Designing a nanobody against a Sphingobacterium DUF4286 protein

An aspartate sits on one strand of our target, a charged residue next door to a phenylalanine in a largely hydrophobic stretch. The target is a DUF4286 domain-containing protein from Sphingobacterium, and the binder is a 123-residue nanobody.

Target sequence: MYLYNISIITEDSVHAEIMDWVKTEILSQNEYPAKFLALLNSPHEGQTHCIQLVVEKEQDIETFNAKYLVPFQEFISTSHHGKAFIFDSIMKYL

Starting nanobody: QVQLQESGGGLVQAGGSLRLSCAASERIIGRNSVGWFRQAPGREREFLAQILAVGGLAYYAESVKDRTTISRDNAKNTVYLEMNNLNADDTGIYFCAARVVEYDGELTAKMYWGQGTQVTVSS

The predicted pose of the binder on its target:
């Protein structure tokens, strides 16, 4: 069982639009167990929010990324490039 | 402690190409996303590209996407940045960065930056 963490870092000027996109295009449709979190004490510039996904197989993450993150990248790249970006990490439950 | 080391910078002629490497001290490259940034003198740090851990999905800043490629080699624990058709505006210090989520009794996330490598484009 795996935890997939997606960090979304946004400048204030694009934050609301990106969060609306995430809620409508990812979270409302996603079937995997997920949490959406705001990082309260980020030492970095901008606002950081996280999607945390719990899946049984690493392949489920690839399926999630193809369906949701690829379109999200396209949205950021065409509308908000340089003002938002995504980082990810994968962890295994012990 | 995760350490990132950039290499491959130097003097490049306009119209030329660069290929930078970011080597990690620990096995993080295939399990965490890595990005490349640059900073010209007197300017803020600018995002260039990133590669995700799962599936190797790559994202690029619009201003450079037509001439830039990010890739990785998990066995060498290294991420690469290639950029073509360089011009004077590409002069600056190039940094790699990784956001690593770790467990040490509790779940933490930390951003690690390399020291940077200088790229100078001569006209």
């Amino acid at each position: 069982m795996y935890l997939y963490n997606i960090s979304i870092i946004t400048e204030d000027s694009v934050h609301a639009e990106i969060m609306d996109w995430v809620k409508t295009e990812i979270l409302s449709q996603n079937e995997y167990p997920a949490k959406f979190l705001a990082l309260l004490n980020s030492p970095h510039e901008g606002q950081t929010h996280c999607i945390q996904l719990v899946v049984e197989k690493e392949q489920d993450i690839e399926t999630f990324n193809a369906k949701y993150l690829v379109p999200f990248q396209e949205f950021i790249s065409t509308s908000h490039h340089g003002k938002a970006f995504i980082f990810d990490s994968i962890m295994k439950y012990l | 402690q995760v350490q990132l080391q950039e290499s491959g910078g130097g003097l490049v002629q306009a119209g030329g190409s660069l290929r930078l490497s970011c080597a990690a001290s620990e096995r993080i490259i295939g399990r965490n996303s890595v990005g490349w940034f640059r900073q010209a003198p007197g300017r803020e740090r600018e995002f260039l590209a990133q590669i995700l851990a799962v599936g190797g999905l790559a994202y690029y800043a619009e201003s450079v996407k037509d001439r830039t490629t990010i890739s990785r080699d998990n066995a060498k624990n290294t991420v690469y940045l290639e950029m073509n058709n360089l011009n004077a505006d590409d002069t600056g210090i190039y940094f790699c960065a990784a956001r690593v989520v770790e467990y040490d009794g509790e779940l933490t996330a930390k951003m690690y930056w390399g020291q940077g490598t200088q790229v100078t484009v001569s006209s």

Every structure and effect described here is computed, not measured. Numbering runs sequentially along each chain and follows no antibody scheme.

That aspartate is the target's Asp88. At the start, the binder's first variable loop, CDR1, lies along its strand, CDR2 reaches across to the neighbouring helices, and CDR3 covers the sheet around target Phe87. This design is the current lead as we begin.

1. With valine in place of both Arg31 and Ser33 in CDR1, the binder is predicted to hold the target more loosely. In the current lead, Arg31 pairs backbone to backbone with target Ile90, while Ser33 rests on target Phe87 and hydrogen bonds to Asp88 through both backbone and side chain. The mutant cannot be placed reliably. Losing the serine hydroxyl is a plausible cause, though the mutations are not separated.

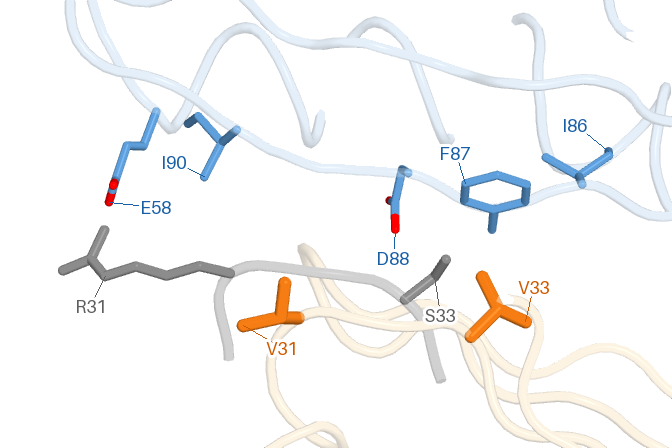
Valine in place of Arg31 and Ser33, with old side chains gray, new ones orange, and target residues including Phe87, Asp88 and Ile90 blue. Each close-up shows one of several predicted models, with close polar atoms joined by dashes; the text counts only contacts that most of the models share.

2. The mutant with aspartate in place of Asn32, lysine in place of Leu57 and phenylalanine in place of Tyr59 looks like a wash in the prediction. Asp32 keeps the hydrogen bond to target Ser89. Lys57 only grazes target Val70, where leucine lay against both it and Asn65, while Phe59 keeps target Gln73 and adds Val70. These small shifts may cancel.

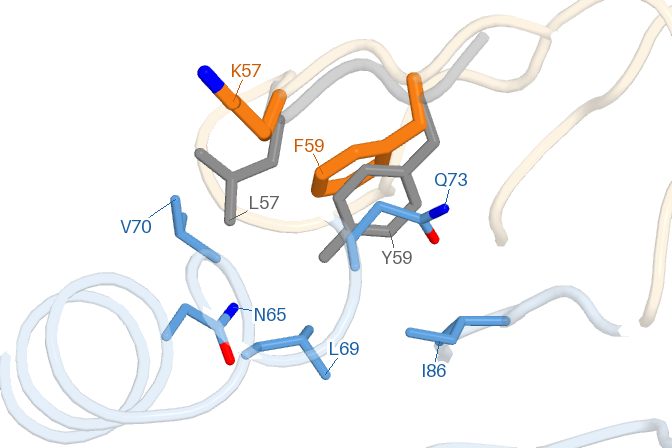
Phenylalanine in place of Tyr59 and lysine in place of Leu57, beside target Asn65, Val70 and Gln73.

3. For the modelled complex, histidine in place of Tyr59 in CDR2 is an affinity-neutral change. Either ring leans on Gln73 in a target helix, suggesting that this contact does not need tyrosine. Elsewhere, binder Glu62 gains a hydrogen bond to target Ser77, and binder Leu57 leaves target Asn65.

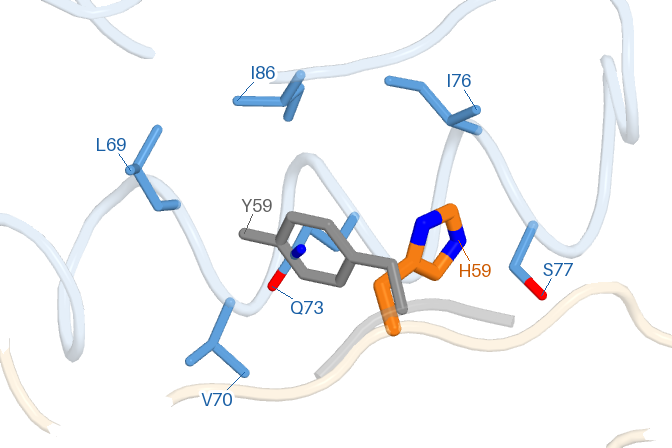
Histidine in place of Tyr59, near target Val70, Gln73 and Ser77.

4. It seems from the prediction that aspartate in place of Ala53 makes the nanobody bind less strongly than the current lead. This CDR2 alanine hydrogen bonds through its backbone to target Asp88, and the mutant has no dependable binding geometry. A larger side chain probably crowds the spot, and its negative charge may repel Asp88.

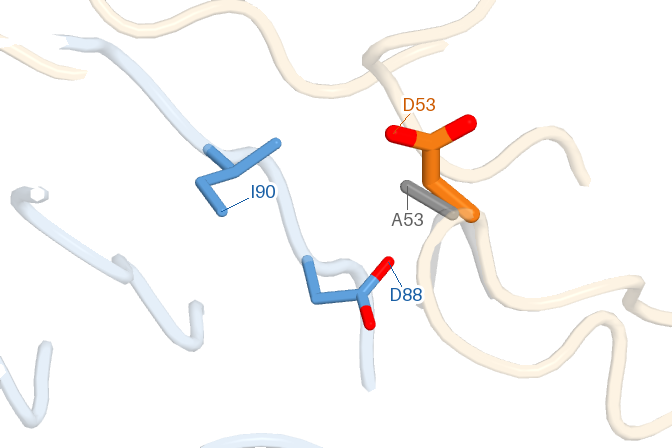
Aspartate in place of Ala53, with target Asp88 and Ile90.

5. With methionine in place of Leu52, isoleucine in place of Ala109 and serine in place of Lys110, the binder is predicted to grip far more tightly. In CDR2, Leu52 touched only target Asp88, whereas flexible Met52 also covers Ile86 and Phe87. In CDR3, Ala109 made no lasting contact, but Ile109 reaches target Leu39, Pro43 and Phe87. Position 110 has no steady contact either way. Burying more hydrophobic surface likely explains the gain, although no single mutation can claim it. All three carry forward.

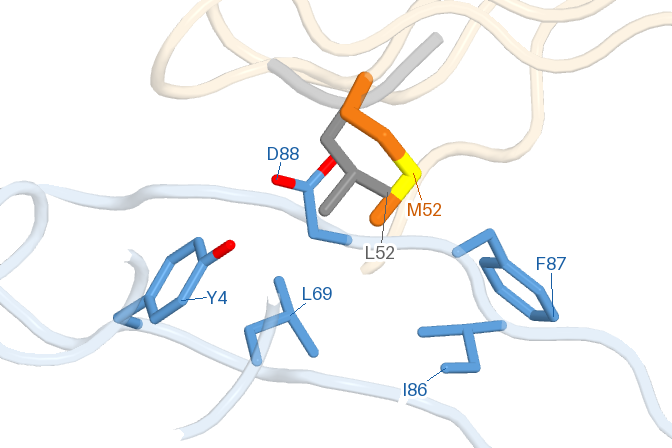
Methionine in place of Leu52, by target Ile86, Phe87 and Asp88.

6. The mutant with glutamate in place of Ala53 looks like a large step backward in predicted binding. The backbone hydrogen bond to target Asp88 survives, but alanine's close fit against that residue goes. Binder Met52 also loses target Phe87, and binder Leu57 loses Val70. A new salt bridge from binder Arg31 to target Glu58 does not make up for this. Again, bulk and charge beside Asp88 are the likely trouble.

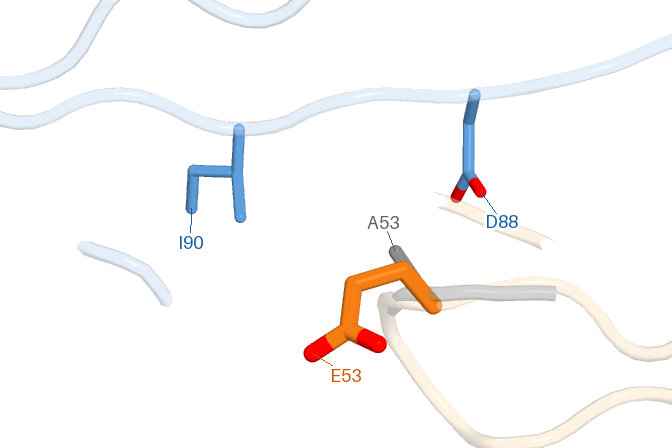
Glutamate in place of Ala53, with target Asp88 and Ile90.

7. For the modelled complex, aspartate in place of Gly30 together with threonine in place of Val101 enhances affinity. Position 30 just brushes target Ile90 before and after. Thr101 keeps valine's contact with target Asn5 and its backbone hydrogen bond to Ser89, but no longer packs against Ser89, and binder Met52 picks up target Leu69. Threonine's hydroxyl may suit these polar neighbours, though the contacts offer no clear explanation. Both mutations join the current lead.

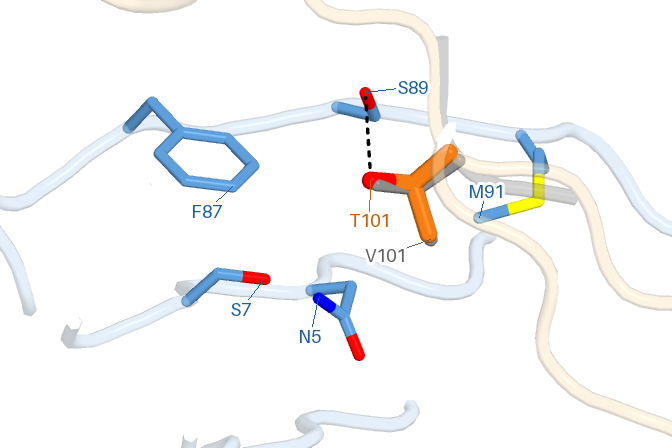
Threonine in place of Val101, near target Asn5, Ser89 and Met91.

8. It seems that methionine in place of Val54, with leucine in place of Thr101, gives weaker predicted binding than the current lead. Val54 nestles among target Tyr4, Ile61, Glu62 and Ile90. Methionine reaches target Glu58 but gives up Tyr4, Glu62 and a backbone hydrogen bond to Asp88. Leu101 adds packing against target Ser89 and Met91, yet binder Tyr103 and Leu107 lose target Leu3 and Leu39. The larger side chains may push their loops out of position.

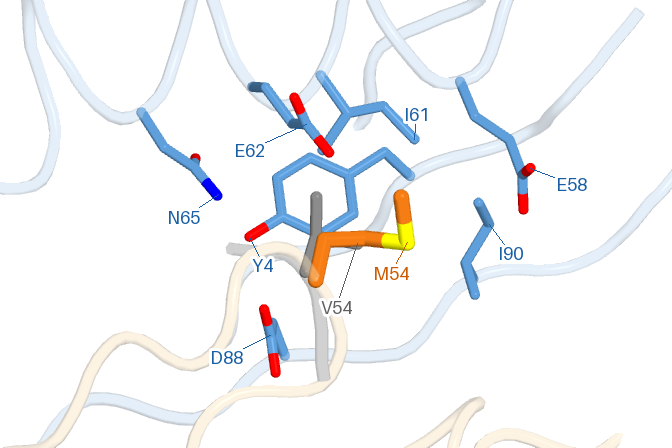
Methionine in place of Val54, among target Tyr4, Glu58, Ile61 and Ile90.

9. With leucine in place of Met111 in CDR3, the binder is predicted to hold the target more tightly. Neither the current lead's methionine nor the new leucine touches the target consistently, and the only other difference is that binder Met52 leaves target Leu69. The contacts do not explain this gain. Leu111 carries forward.

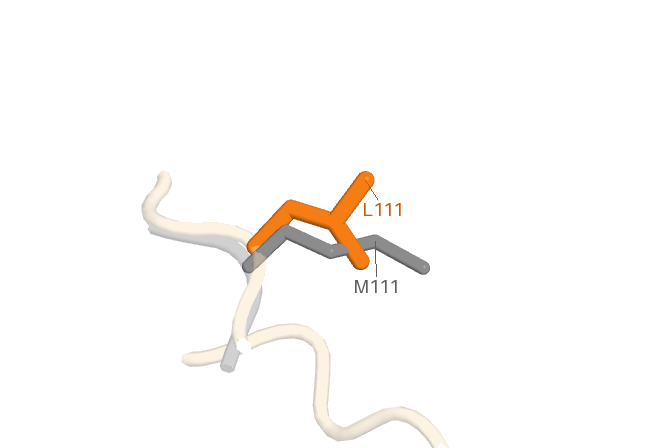
Leucine in place of Met111, with no target residue close enough to draw.

10. The mutant with tyrosine in place of Met52 looks about even with the current lead in the prediction. Methionine lies on target Phe87 and Asp88. Tyrosine keeps Asp88, trades Phe87 for Leu69 and Ile86, and hydrogen bonds to Gln73. There appears to be room for a ring between strand and helix, but it brings no advantage, so Met52 stays.

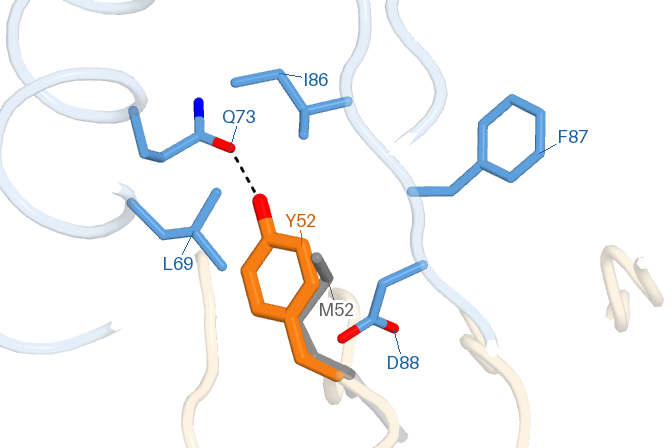
Tyrosine in place of Met52, with target Leu69, Gln73, Ile86 and Asp88.

11. For the modelled complex, methionine in place of Arg31 plus lysine in place of Ser33 sharply reduces affinity. The original residues fasten CDR1 to target Ile90 and Asp88, and no trustworthy arrangement emerges without them. A long lysine probably cannot fit where serine tucks against the strand, although positions 31 and 33 have again changed together.

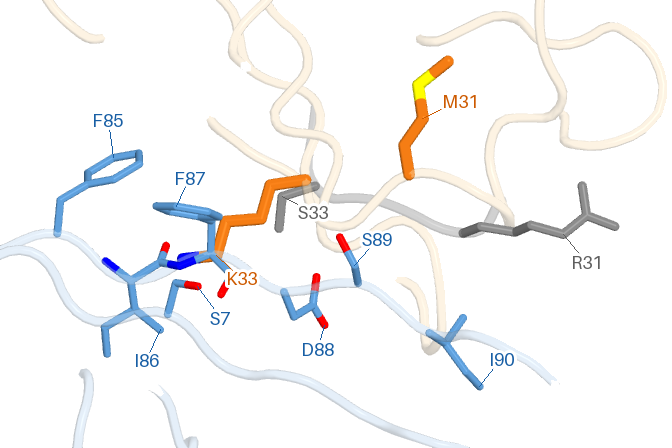
Lysine in place of Ser33 and methionine in place of Arg31, laid onto the earlier design's pose beside target Phe87, Asp88 and Ile90.

12. It seems that arginine in place of Leu57, with proline in place of both Arg99 and Ile109, leaves predicted binding far weaker. The binder shifts on the target. Arg57 keeps target Val70 but loses Asn65, Pro99 keeps target Phe87 but loses Phe85, and Pro109 keeps target Leu39 while swapping Phe87 for Cys50. A backbone hydrogen bond to target Ser89 appears at Pro99 and disappears at binder Thr101. Prolines restrict the backbone and may reshape CDR3.

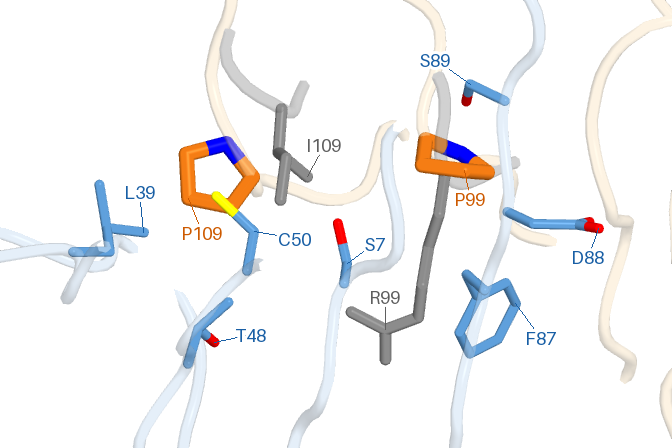
Proline in place of Arg99 and Ile109, with the old binder laid onto the new pose near target Leu39, Cys50 and Phe87.

13. With alanine in place of Val54, the nanobody is expected to bind much like the current lead. Alanine keeps target Tyr4, loses Ile61 and Ile90, and makes a backbone hydrogen bond to Asp88. Binder Ala53 takes over the Ile90 contact, which may explain why trimming this side chain is tolerated. Val54 stays.

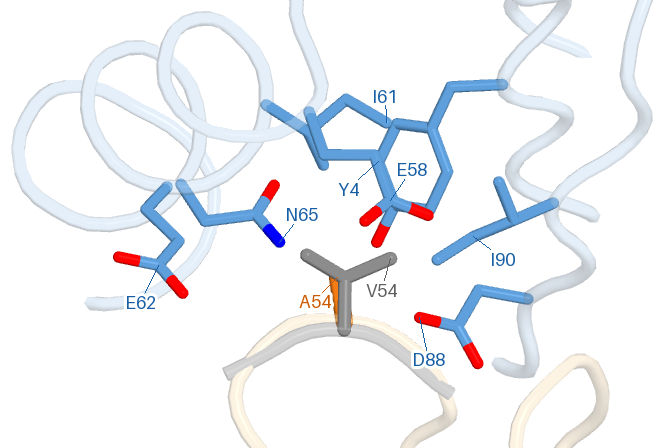
Alanine in place of Val54, near target Tyr4, Ile61, Asp88 and Ile90.

14. The mutant with alanine in place of Met52, serine in place of Leu107 and leucine in place of Ile109 looks like a major setback in the prediction. In the current lead, Met52 covers target Phe87 and Asp88, Leu107 covers Leu39 and Cys50, and Ile109 bridges Leu39 and Phe87. The mutant finds no convincing position, plausibly because alanine and serine remove so much hydrophobic packing.

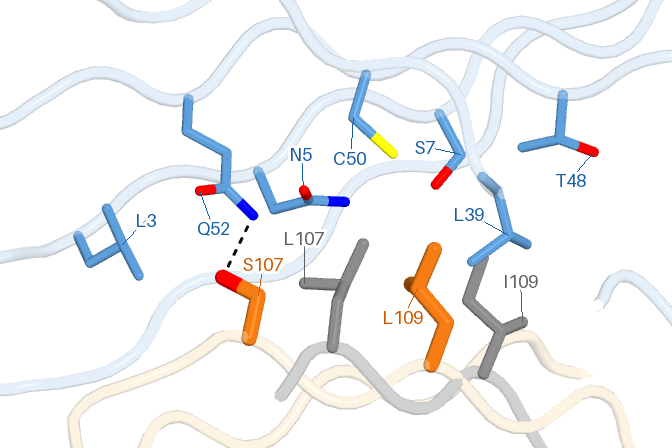
Leucine in place of Ile109 and serine in place of Leu107, near target Leu39, Thr48 and Cys50.

15. For the modelled complex, leucine in place of Ser33 with glycine in place of both Glu102 and Leu107 greatly lowers affinity. Glu102 only skims target Met91, but Ser33 bonds to target Asp88 and Leu107 sits on Leu39 and Cys50. The mutant's placement is uncertain. The missing hydroxyl, the missing leucine and a floppier CDR3 could each contribute.

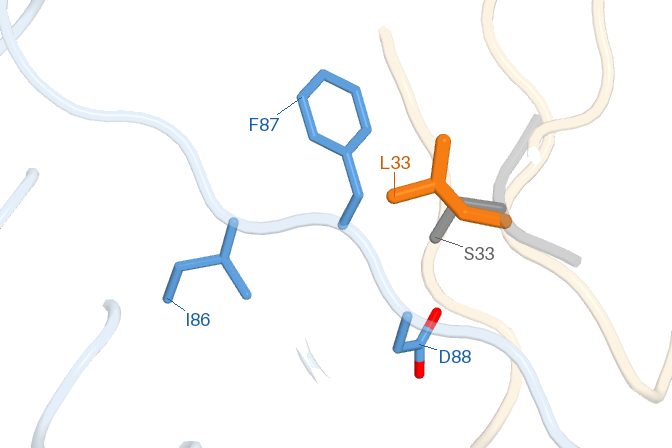
Leucine in place of Ser33, beside target Ile86, Phe87 and Asp88.

16. It seems from the prediction that the mutant with alanine in place of Asn32 and valine in place of Leu57 binds far less strongly. Asn32 hydrogen bonds to target Ser89, and Leu57 meets target Asn65 and Val70, but the new contacts cannot be read with confidence. Since position 57 accepted lysine in mutant 2, suspicion falls on alanine's inability to make that hydrogen bond.

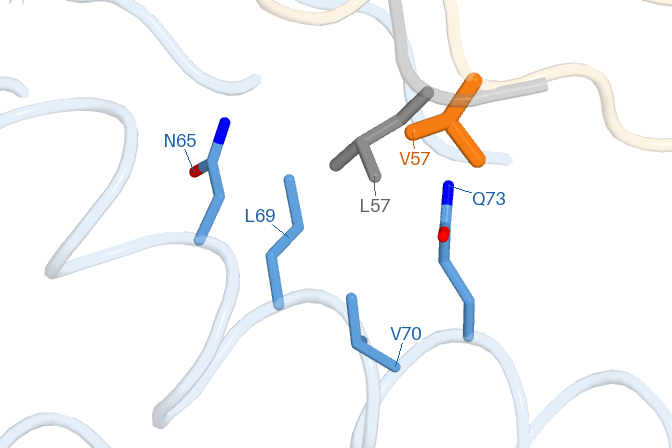
Valine in place of Leu57, near target Asn65, Leu69 and Val70.

17. With valine in place of Gln50, asparagine in place of Ala53 and histidine in place of Thr101, the binder is predicted to hold on far more loosely. All three original residues hydrogen bond to the target strand in the current lead: Gln50 to the Ile86 backbone, Ala53 to Asp88 and Thr101 to Ser89. No reliable complex emerges. Valine lacks glutamine's amide, and the other replacements may be too bulky.

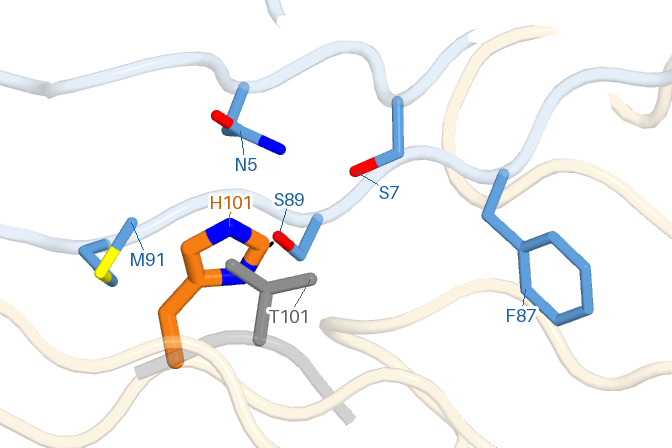
Histidine in place of Thr101, near target Asn5, Ser7 and Ser89.

18. The mutant with asparagine in place of Asp30, glycine in place of Arg31 and isoleucine in place of Leu57 looks like a draw in predicted binding. Position 30 loses its faint touch on target Ile90, and Ile57 keeps target Asn65 but not Val70. Gly31 no longer packs against Ile90 yet still pairs with its backbone, suggesting that the main chain is what counts here. The current lead is unchanged.

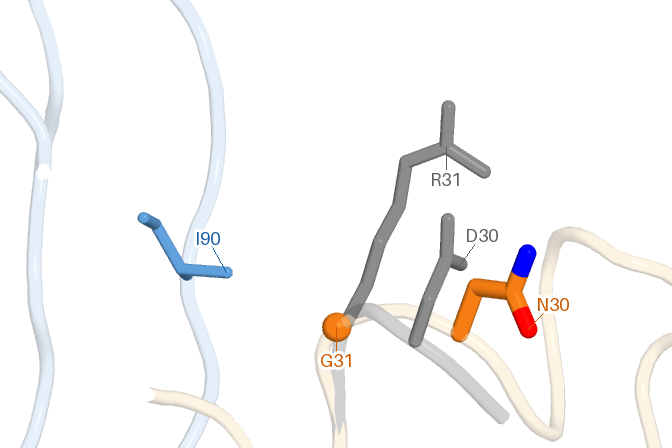
Glycine in place of Arg31 and asparagine in place of Asp30, beside target Ile90.

19. For the modelled complex, aspartate in place of Asn32, tyrosine in place of Val100 and tryptophan in place of Tyr103 together cut affinity steeply. In the current lead, Asn32 bonds to target Ser89, Val100 lightly touches it, and Tyr103 rests on target Leu3. The mutant has no well-defined fit. Asp32 was tolerated in mutant 2, so the enlarged CDR3 side chains are the likelier cause.

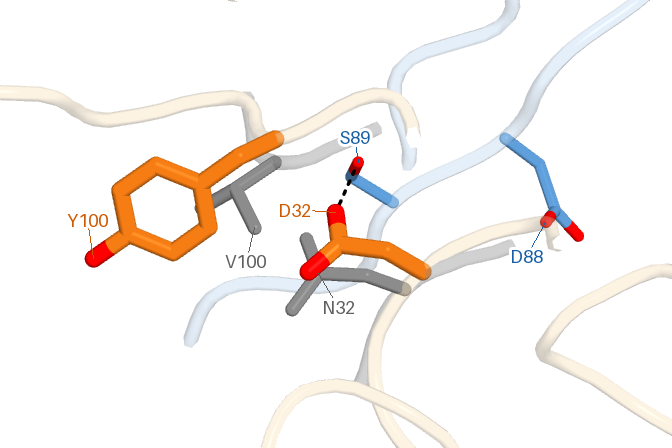
Aspartate in place of Asn32 and tyrosine in place of Val100, by target Asp88 and Ser89.

The best design overall is mutant 9, which carries Asp30, Met52, Thr101, Ile109, Ser110 and Leu111. Its interface is modelled with confidence, and it is predicted to bind far better than the starting nanobody.

Final sequence: QVQLQESGGGLVQAGGSLRLSCAASERIIDRNSVGWFRQAPGREREFLAQIMAVGGLAYYAESVKDRTTISRDNAKNTVYLEMNNLNADDTGIYFCAARVTEYDGELTISLYWGQGTQVTVSS

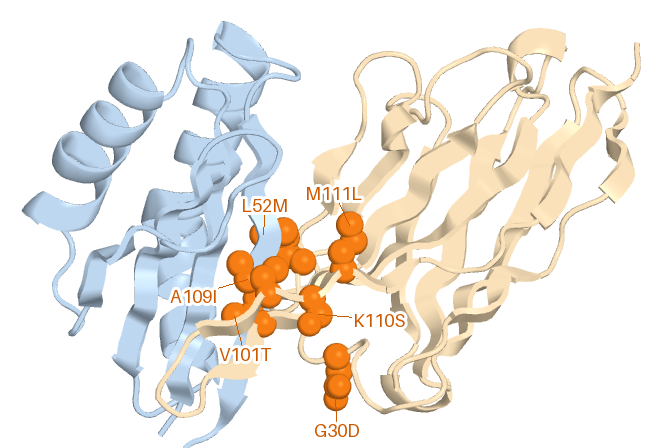
The whole final complex, with the target pale blue, the binder pale orange and side chains that differ from the start as orange spheres.

So what does this target want? The predictions favor a binder that hydrogen bonds along the target strand from Ile86 to Ile90. On the binder, that means small, polar Ser33 and compact Ala53 at Asp88, Gln50 at the Ile86 backbone, and a hydrogen-bonding side chain such as asparagine at position 32. Position 31 appears to contribute mainly backbone, and modestly sized Thr101 fits beside target Asn5 and Ser89.

They also favor hydrophobic cover over target Phe85, Phe87, Leu39 and Cys50. Binder Met52, Leu107 and Ile109 supply it, helped by Phe47 and the long side chain of Arg99, and tyrosine serves about as well at 52. Toward the helices there is more freedom, with valine or alanine accepted at binder position 54 and several side chains at 57 and 59.

The clearest thing to avoid is an acidic residue at binder position 53. On the less direct evidence of combined mutations, the predictions also disfavor replacing Ser33, removing the polar group at 32, shrinking Leu107, and putting prolines or bulkier side chains into the CDR3 stretch from 99 to 103.